Substitutions in a minibinder against NusA

The target was transcription elongation factor NusA from Thermoprotei, or possibly one domain of it. The surface covered by the binder centres on two strands and the turn between them, bordered by loops and short stretches of helix, and it mixes aliphatic and aromatic side chains with polar and charged ones.

Target sequence: MCTVCVKSGILCPRCQSLVDRGEYDEVDMEVQKALLELEEKTHWPQLKDLVYHKSYKTNNLYIIVVSGSHLPPYFIAKFARKISEKLKSKVRIVEKTSSLKKMAAQLLVPANVLGVNILWLPDGSWQSIVRVPKKDSRLLPAKKENLEEILTKLSEMVVKIRFE

Starting binder, 71 residues: GGKTIETYYKMNVDEEDPVYQRLRRLMYRIVRLQKKGKGKRRIRRLKRRILRILRRAAPTHPNIERIEKVV

A model of the two together, with the target as the first chain:
């Protein structure tokens, strides 16, 4: 979403189309506004390397999906802290990659991700199964169903979390 | 229950394996074609390619014959 639309709260036709298609929503606008304020206040040049993709909110947790050419752990930790202060909520940063296992590991910490399976269903469809130890089920940062939905959107394939 | 059926049709894959990455790309193409609601002939071709890859990579997997029937 463009800078002018985020700052003004008034959407141009292109940004309105993204909202109408469901590619962005109020959570994304809130997070992007906080990002712009952070960039303006802190004079933090490394923020220019951050590519914003999407955010999700469940209960009192923001899940912010980003990418970039160089996002070291120190930068991610500082970004999470600063954006969490702006949003007044817990924040979890997920780096968008082609690896479902890596995205799931970031999303589900401190729960462990054992691996991924393909489950082939009798109707000819399939699912990606993210395997988590049964003892870690209480460590999920949100409802299992919400996390599955987020991973499904990020991977563009149906994702289920199974405890074992 | 439901766990028994899921176990029957599962295949473990290493996500870092180039074979799995190739399968994932083919699966993505099928999902995108299904969203458009067309391309039935192309979907069948992609499924045959998936089957060829599975037969070469895991010919003795205990579930391979069952997976082949549903793909």
């Amino acid at each position: 979403m463009c800078t002018v639309c985020v700052k003004s709260g008034i959407l141009c036709p292109r940004c309105q189309s993204l909202v109408d298609r469901g590619e962005y929503d109020e959570v994304d606008m809130e997070v992007q506004k906080a990002l712009l304020e952070l960039e303006e206040k802190t004079h933090w040049p490394q923020l220019k390397d951050l590519v914003y993709h999407k955010s999700y909110k469940t209960n009192n947790l923001y899940i912010i999906v980003v990418s970039g050419s160089h996002l070291p752990p120190y930068f991610i930790a500082k970004f999470a802290r600063k954006i969490s202060e702006k949003l007044k909520s817990k924040v979890r940063i997920v780096e968008k990659t082609s690896s479902l296992k890596k995205m799931a590991a970031q999303l589900l910490v401190p729960a462990n991700v054992l691996g991924v399976n393909i489950l082939w269903l009798p109707d000819g469809s399939w699912q990606s199964i993210v395997r988590v130890p049964k003892k870690d089920s209480r460590l999920l940062p949100a409802k299992k169903e919400n996390l599955e939905e987020i991973l499904t959107k990020l991977s563009e394939m149906v994702v289920k979390i199974r405890f074992e | 229950g439901g766990k028994t059926i899921e176990t029957y049709y599962k295949m473990n894959v290493d996500e870092e394996d180039p074979v799995y990455q190739r399968l994932r790309r083919l699966m993505y193409r099928i999902v995108r074609l299904q969203k458009k609601g067309k391309g039935k002939r192309r979907i069948r071709r992609l499924k045959r390619r998936i089957l060829r890859i599975l037969r070469r990579a895991a010919p003795t997997h205990p579930n391979i014959e069952r997976i082949e029937k549903v793909v």

On the target, those strands include V116 to L121 and G124 to W126, with S98 to K101, S155 to M157 and R162 nearby. The starting binder could not be placed on the target with confidence. All structures and effects described here were predicted by computation, and none was checked by experiment. Substitutions always refer to the binder, and each mutant was made from, and compared with, the best design so far.

1. N12D+M27Q+V31I ranked lower than the starting design. It added a negative charge to the binder's first strand and, in the first helix, made one hydrophobic side chain polar and enlarged another. Neither design had a reliable pose, so no contact could be blamed.

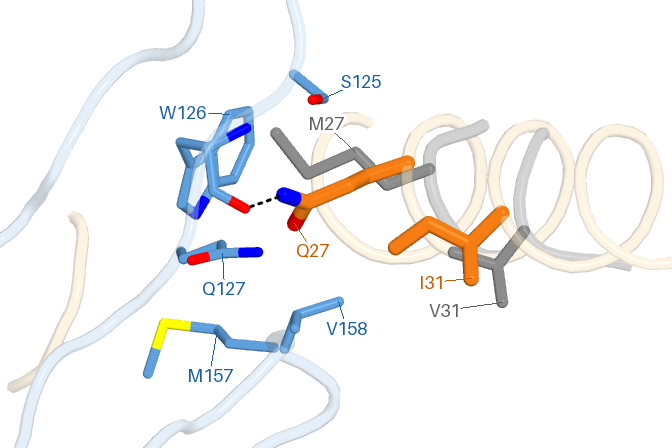
M27Q and V31I near target W126 and M157, with old side chains in gray, new ones in orange and target residues in blue. Here and below, any dashes link polar atoms that lie close in one sampled model; a bond that most other predictions lack is treated as absent in the text.

2. With E16V+L54A, predicted affinity fell. A loop glutamate became hydrophobic, and a leucine in the second helix shrank to alanine. The binding mode remained uncertain, leaving the drop unexplained.

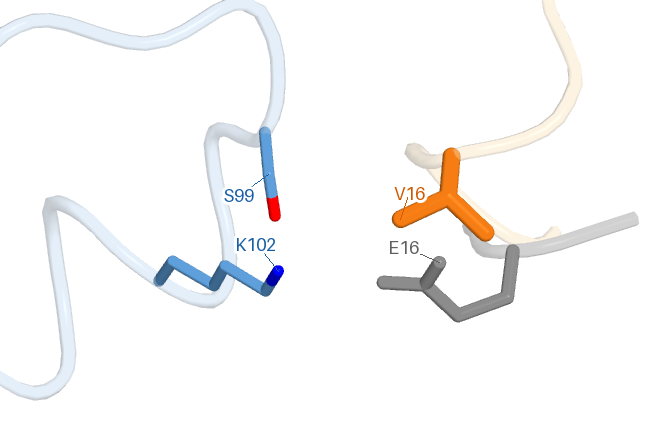
E16V with target S99 and K102.

3. Y9K+M11Q weakened the modelled interaction. Both substitutions put polar side chains in place of largely hydrophobic ones on the first strand. Losing nonpolar surface may have mattered, but there was no dependable pose in which to check this.

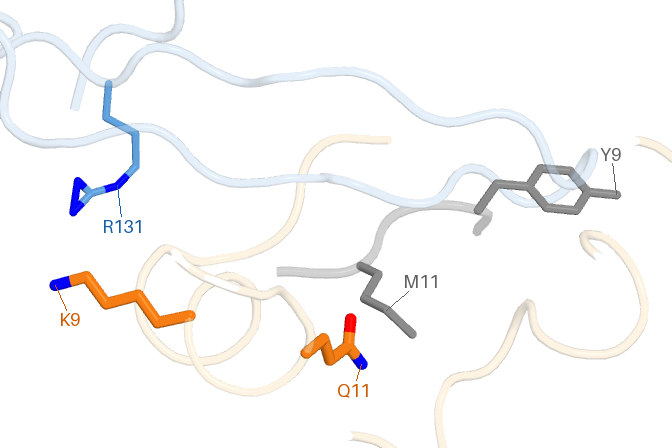
Y9K and M11Q with target R131.

4. E15G+I30V also ranked below the starting design. Glycine removed a charge and would be expected to loosen the loop, while valine shortened a side chain in the first helix. The mutant's position on the target was unresolved.

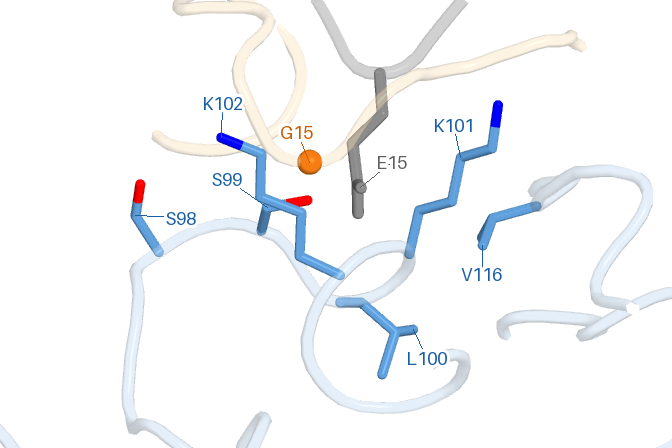
E15G with target S98 to K102 and V116.

5. Predicted affinity dropped for E6M+E15D+E16F. Glutamates in the first strand and the loop gave way to hydrophobic residues, and the one at position 15 was shortened with its charge intact. The added hydrophobic surface brought no well-defined complex.

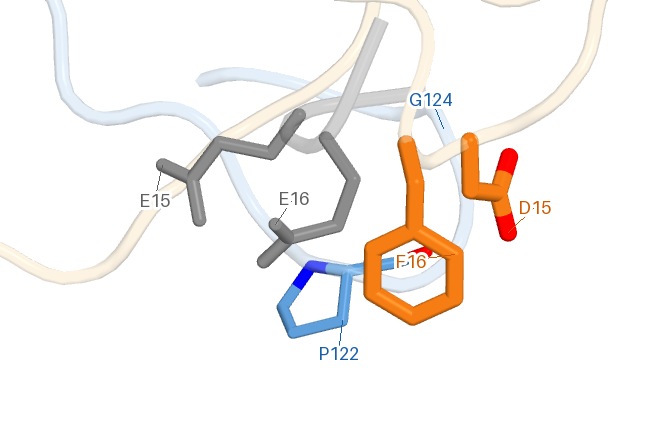
E15D and E16F with target P122 and G124.

6. The modelled interaction was weaker with K10Q+I30F+V71M. This mutant neutralised a lysine in the first strand, put a ring in the first helix and lengthened the terminal residue. With no trustworthy placement, their effects could not be separated.

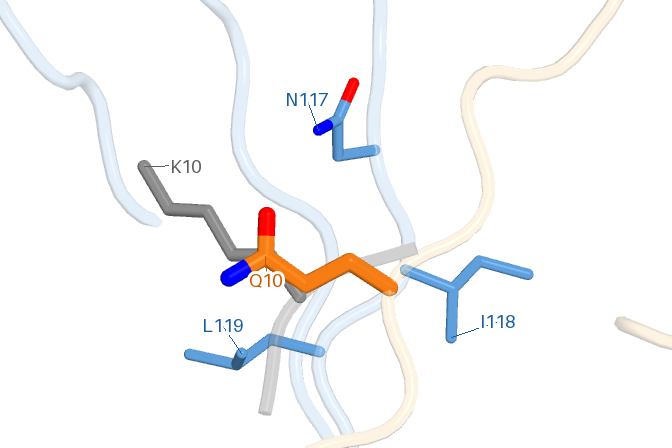
K10Q with target N117, I118 and L119.

7. E15L left the ranking about the same. The new loop leucine rested against target I118, a natural hydrophobic pairing, whereas the glutamate had belonged to a design with no settled pose. That contact brought no clear gain, and the starting design was retained.

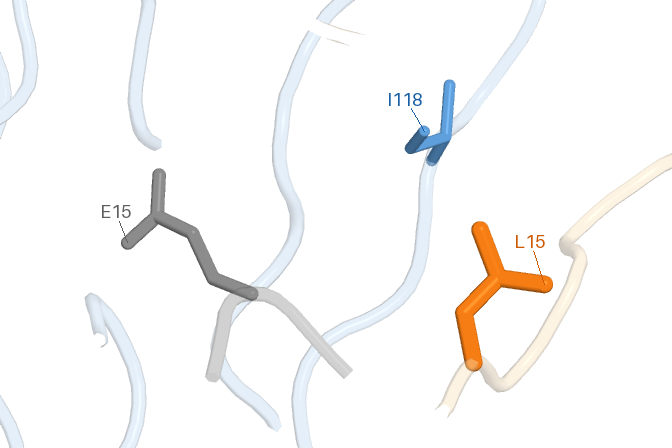
E15L with target I118.

8. M27F alone lowered predicted affinity. A flexible side chain in the first helix became a rigid ring of similarly hydrophobic character. Shape may therefore matter here, although the uncertain pose allowed no firm explanation.

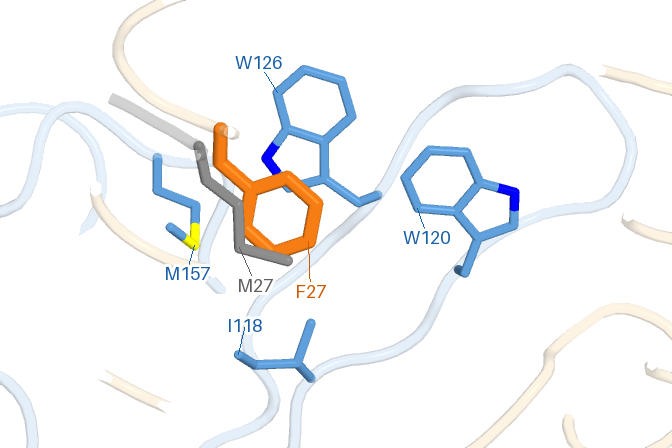
M27F with target I118, W120, W126 and M157.

9. E6K+R24Y+K47Q ranked lower. It reversed a charge on the first strand and removed a positive charge from each helix. No reliable contacts were available to show which change was responsible.

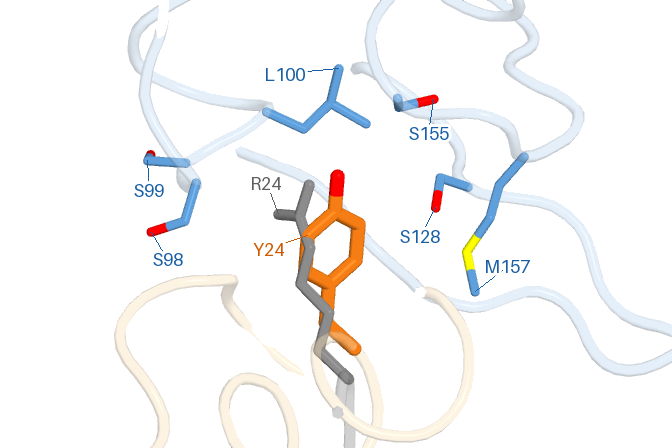
R24Y with target S98, S99, L100, S155 and M157.

10. For Y20D+V70L, the modelled interaction weakened. A tyrosine in the first helix became a small acid, and a valine in the second strand grew to leucine. The pose was still undetermined, and the starting design remained the best so far.

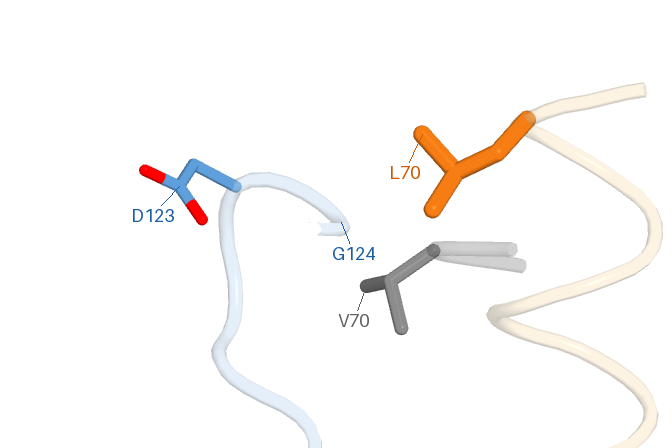
V70L with target D123 and G124.

11. Y20V raised predicted affinity sharply and became the best design so far. The binder now took up a defined position, yet V20, in the first helix, made no persistent contact with the target. The benefit was presumably indirect, perhaps through the way the helix settled against the rest of the binder, but the contacts did not explain it.

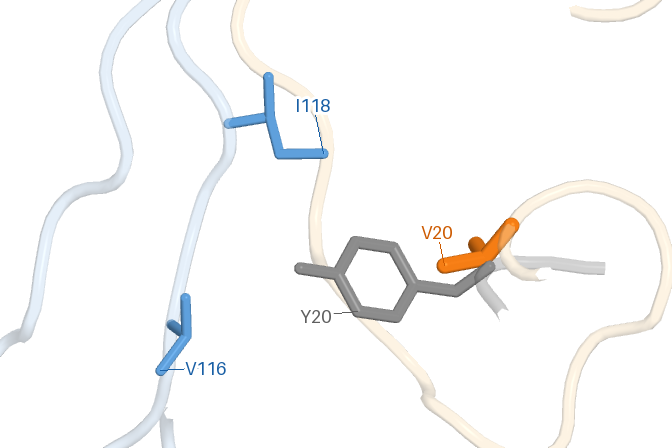
Y20V with target V116 and I118.

12. K10Y, added to the Y20V design, ranked far lower. The lysine, on the first strand, had lain against target N117 and L119, close to the like charge of target R162. Tyrosine might have been expected to relieve that repulsion, but the mutant no longer had a credible pose. The reason was unclear, and K10 was kept.

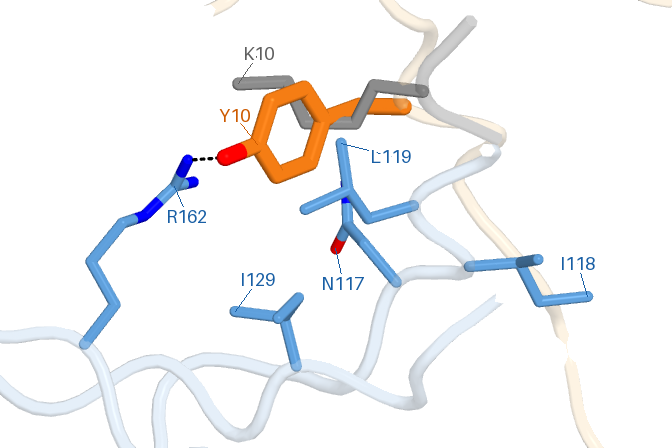
K10Y with target N117, L119 and R162.

13. With I50P+L54I, the modelled interaction grew stronger, and both substitutions were carried forward alongside Y20V. In the second helix, I50 had packed against target W120, whereas P50 only grazed target W120 and W126. Position 54 kept its contact with that first tryptophan. Elsewhere, binder K47 gained target W126, while binder K10, I67 and V70 lost their contacts with target L119, W120 and D123, respectively. Proline tends to bend a helix and may have reseated this one, but neither substitution was tested alone.

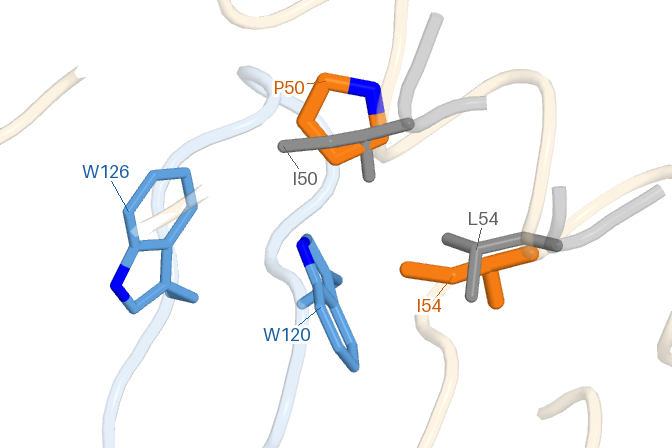
L54I and I50P with target W120 and W126.

14. Predicted affinity fell steeply with E6Y+L23F+I30Y. On the first strand, Y6 touched target P122 as glutamate had. In the first helix, F23 packed on target W120, which leucine had only brushed, and Y30 kept the contact with target W126. However, binder Y8 left target P122, binder Y28 lost its hydrogen bond to the backbone of target S155, and binder K47 moved from target W126 to G124. New contacts from binder K10 to target L119 and binder V31 to target E156 did not compensate. The added rings may together have displaced their neighbours, and the mutant was discarded.

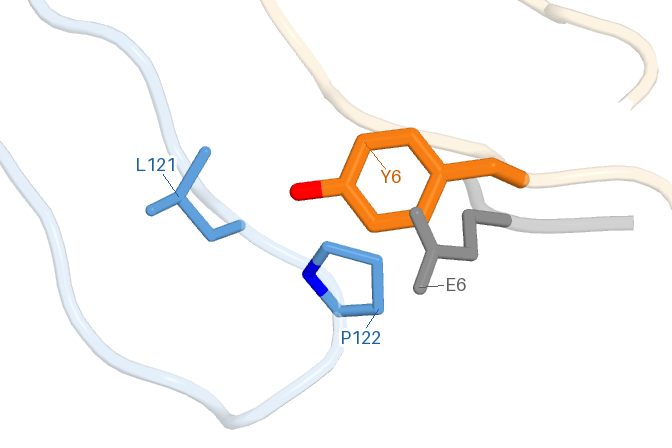
E6Y with target L121 and P122.

15. K10Y+V20Y+I54L ranked higher and became the best design so far, retaining P50 while restoring the original residues at 20 and 54. Where lysine had touched target N117, Y10 packed on both N117 and L119 and hydrogen-bonded to target R162. Y20 reached target I118, where valine had made no lasting contact, and L54 stayed on target W120. Binder V31 gained target W126, binder K47 left W126 to join L51 on target G124, and binder M11 stopped packing on target I118. A neutral ring with a hydroxyl plausibly suits a site beside both leucine and arginine. Yet K10Y had ranked far lower in mutant 12, so its effect evidently depended on the residues at 20, 50 or 54.

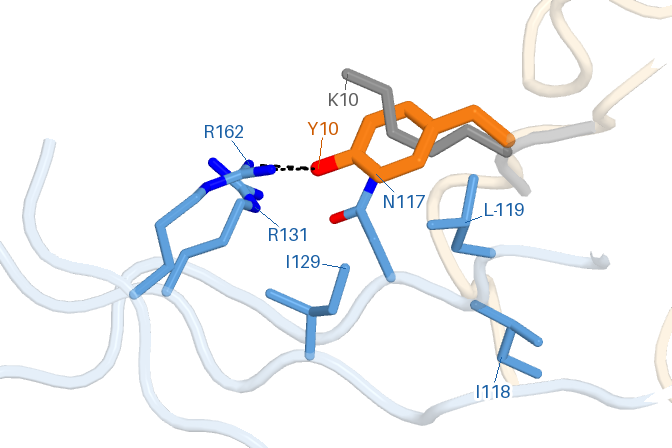
K10Y with target N117, I118, L119 and R162.

16. L23Q made essentially no difference to predicted affinity and was not adopted. Glutamine in the first helix packed on target W120 just as leucine had. Its methylene groups may suffice for this contact, suggesting that the position tolerates some polarity.

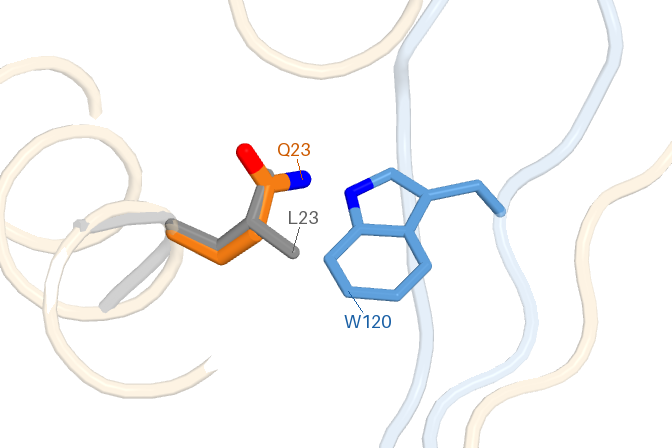
L23Q with target W120.

17. The modelled interaction became much weaker with Y9H+Y10H+Y28W. On the first strand, Y9 had packed on target W120 and shared a backbone hydrogen bond with it, while Y10 had engaged target N117, L119 and R162. In the first helix, Y28 had bonded to the backbone of target S155 and packed on target M157. The mutant could not be placed reliably. Histidine offers less packing surface and tryptophan lacks the hydroxyl, so any of these contacts may have suffered.

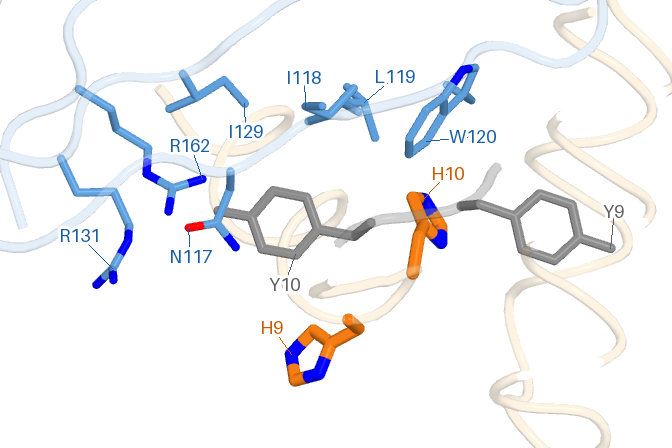
Y10H and Y9H with target N117, L119, W120 and R162.

Mutant 15 was the best design overall. It ranked far above the start and had a confidently predicted interface, although its only net substitutions were K10Y+I50P.

Final binder: GGKTIETYYYMNVDEEDPVYQRLRRLMYRIVRLQKKGKGKRRIRRLKRRPLRILRRAAPTHPNIERIEKVV

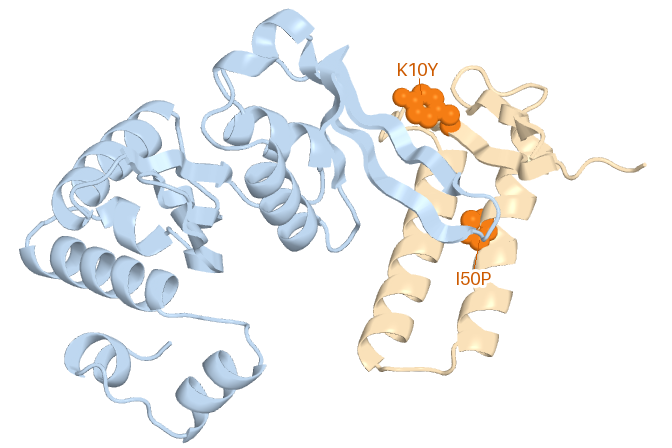
The whole final complex, with the target in pale blue, the binder in pale orange and side chains that differ from the start as orange spheres.

The predictions favor a binder that pairs a strand with this target's strand and covers the neighbouring hydrophobic surface with helices. In the final model, binder Y9, M11 and V13 formed backbone hydrogen bonds with target W120, I118 and V116, respectively. Tyrosines supplied much of the strand's packing: binder Y8 on target L119, L121 and P122, Y9 on target W120, and Y10 on target N117 and L119, with a hydrogen bond to R162.

The patch formed by target I118, W120, W126 and M157 appears to suit mainly flexible or aliphatic side chains. Binder M27 spanned it, supported by L23, I30, V31, L54 and the ring of Y20, with glutamine tolerated at 23. Around the rim, the model paired binder E15 with target S99, binder R24 and Y28 with the backbones of target S98 and S155, and binder K35 with target E156 in a salt bridge. These roles were mostly read from the structure rather than tested singly.

The predictions weigh against phenylalanine at binder position 27, against adding rings at 6, 23 and 30 together, and against replacing the tyrosines at 9, 10 and 28 together as in mutant 17. They favor tyrosine at 10 in the company of Y20, P50 and L54, and caution against assuming that it would transfer to another background.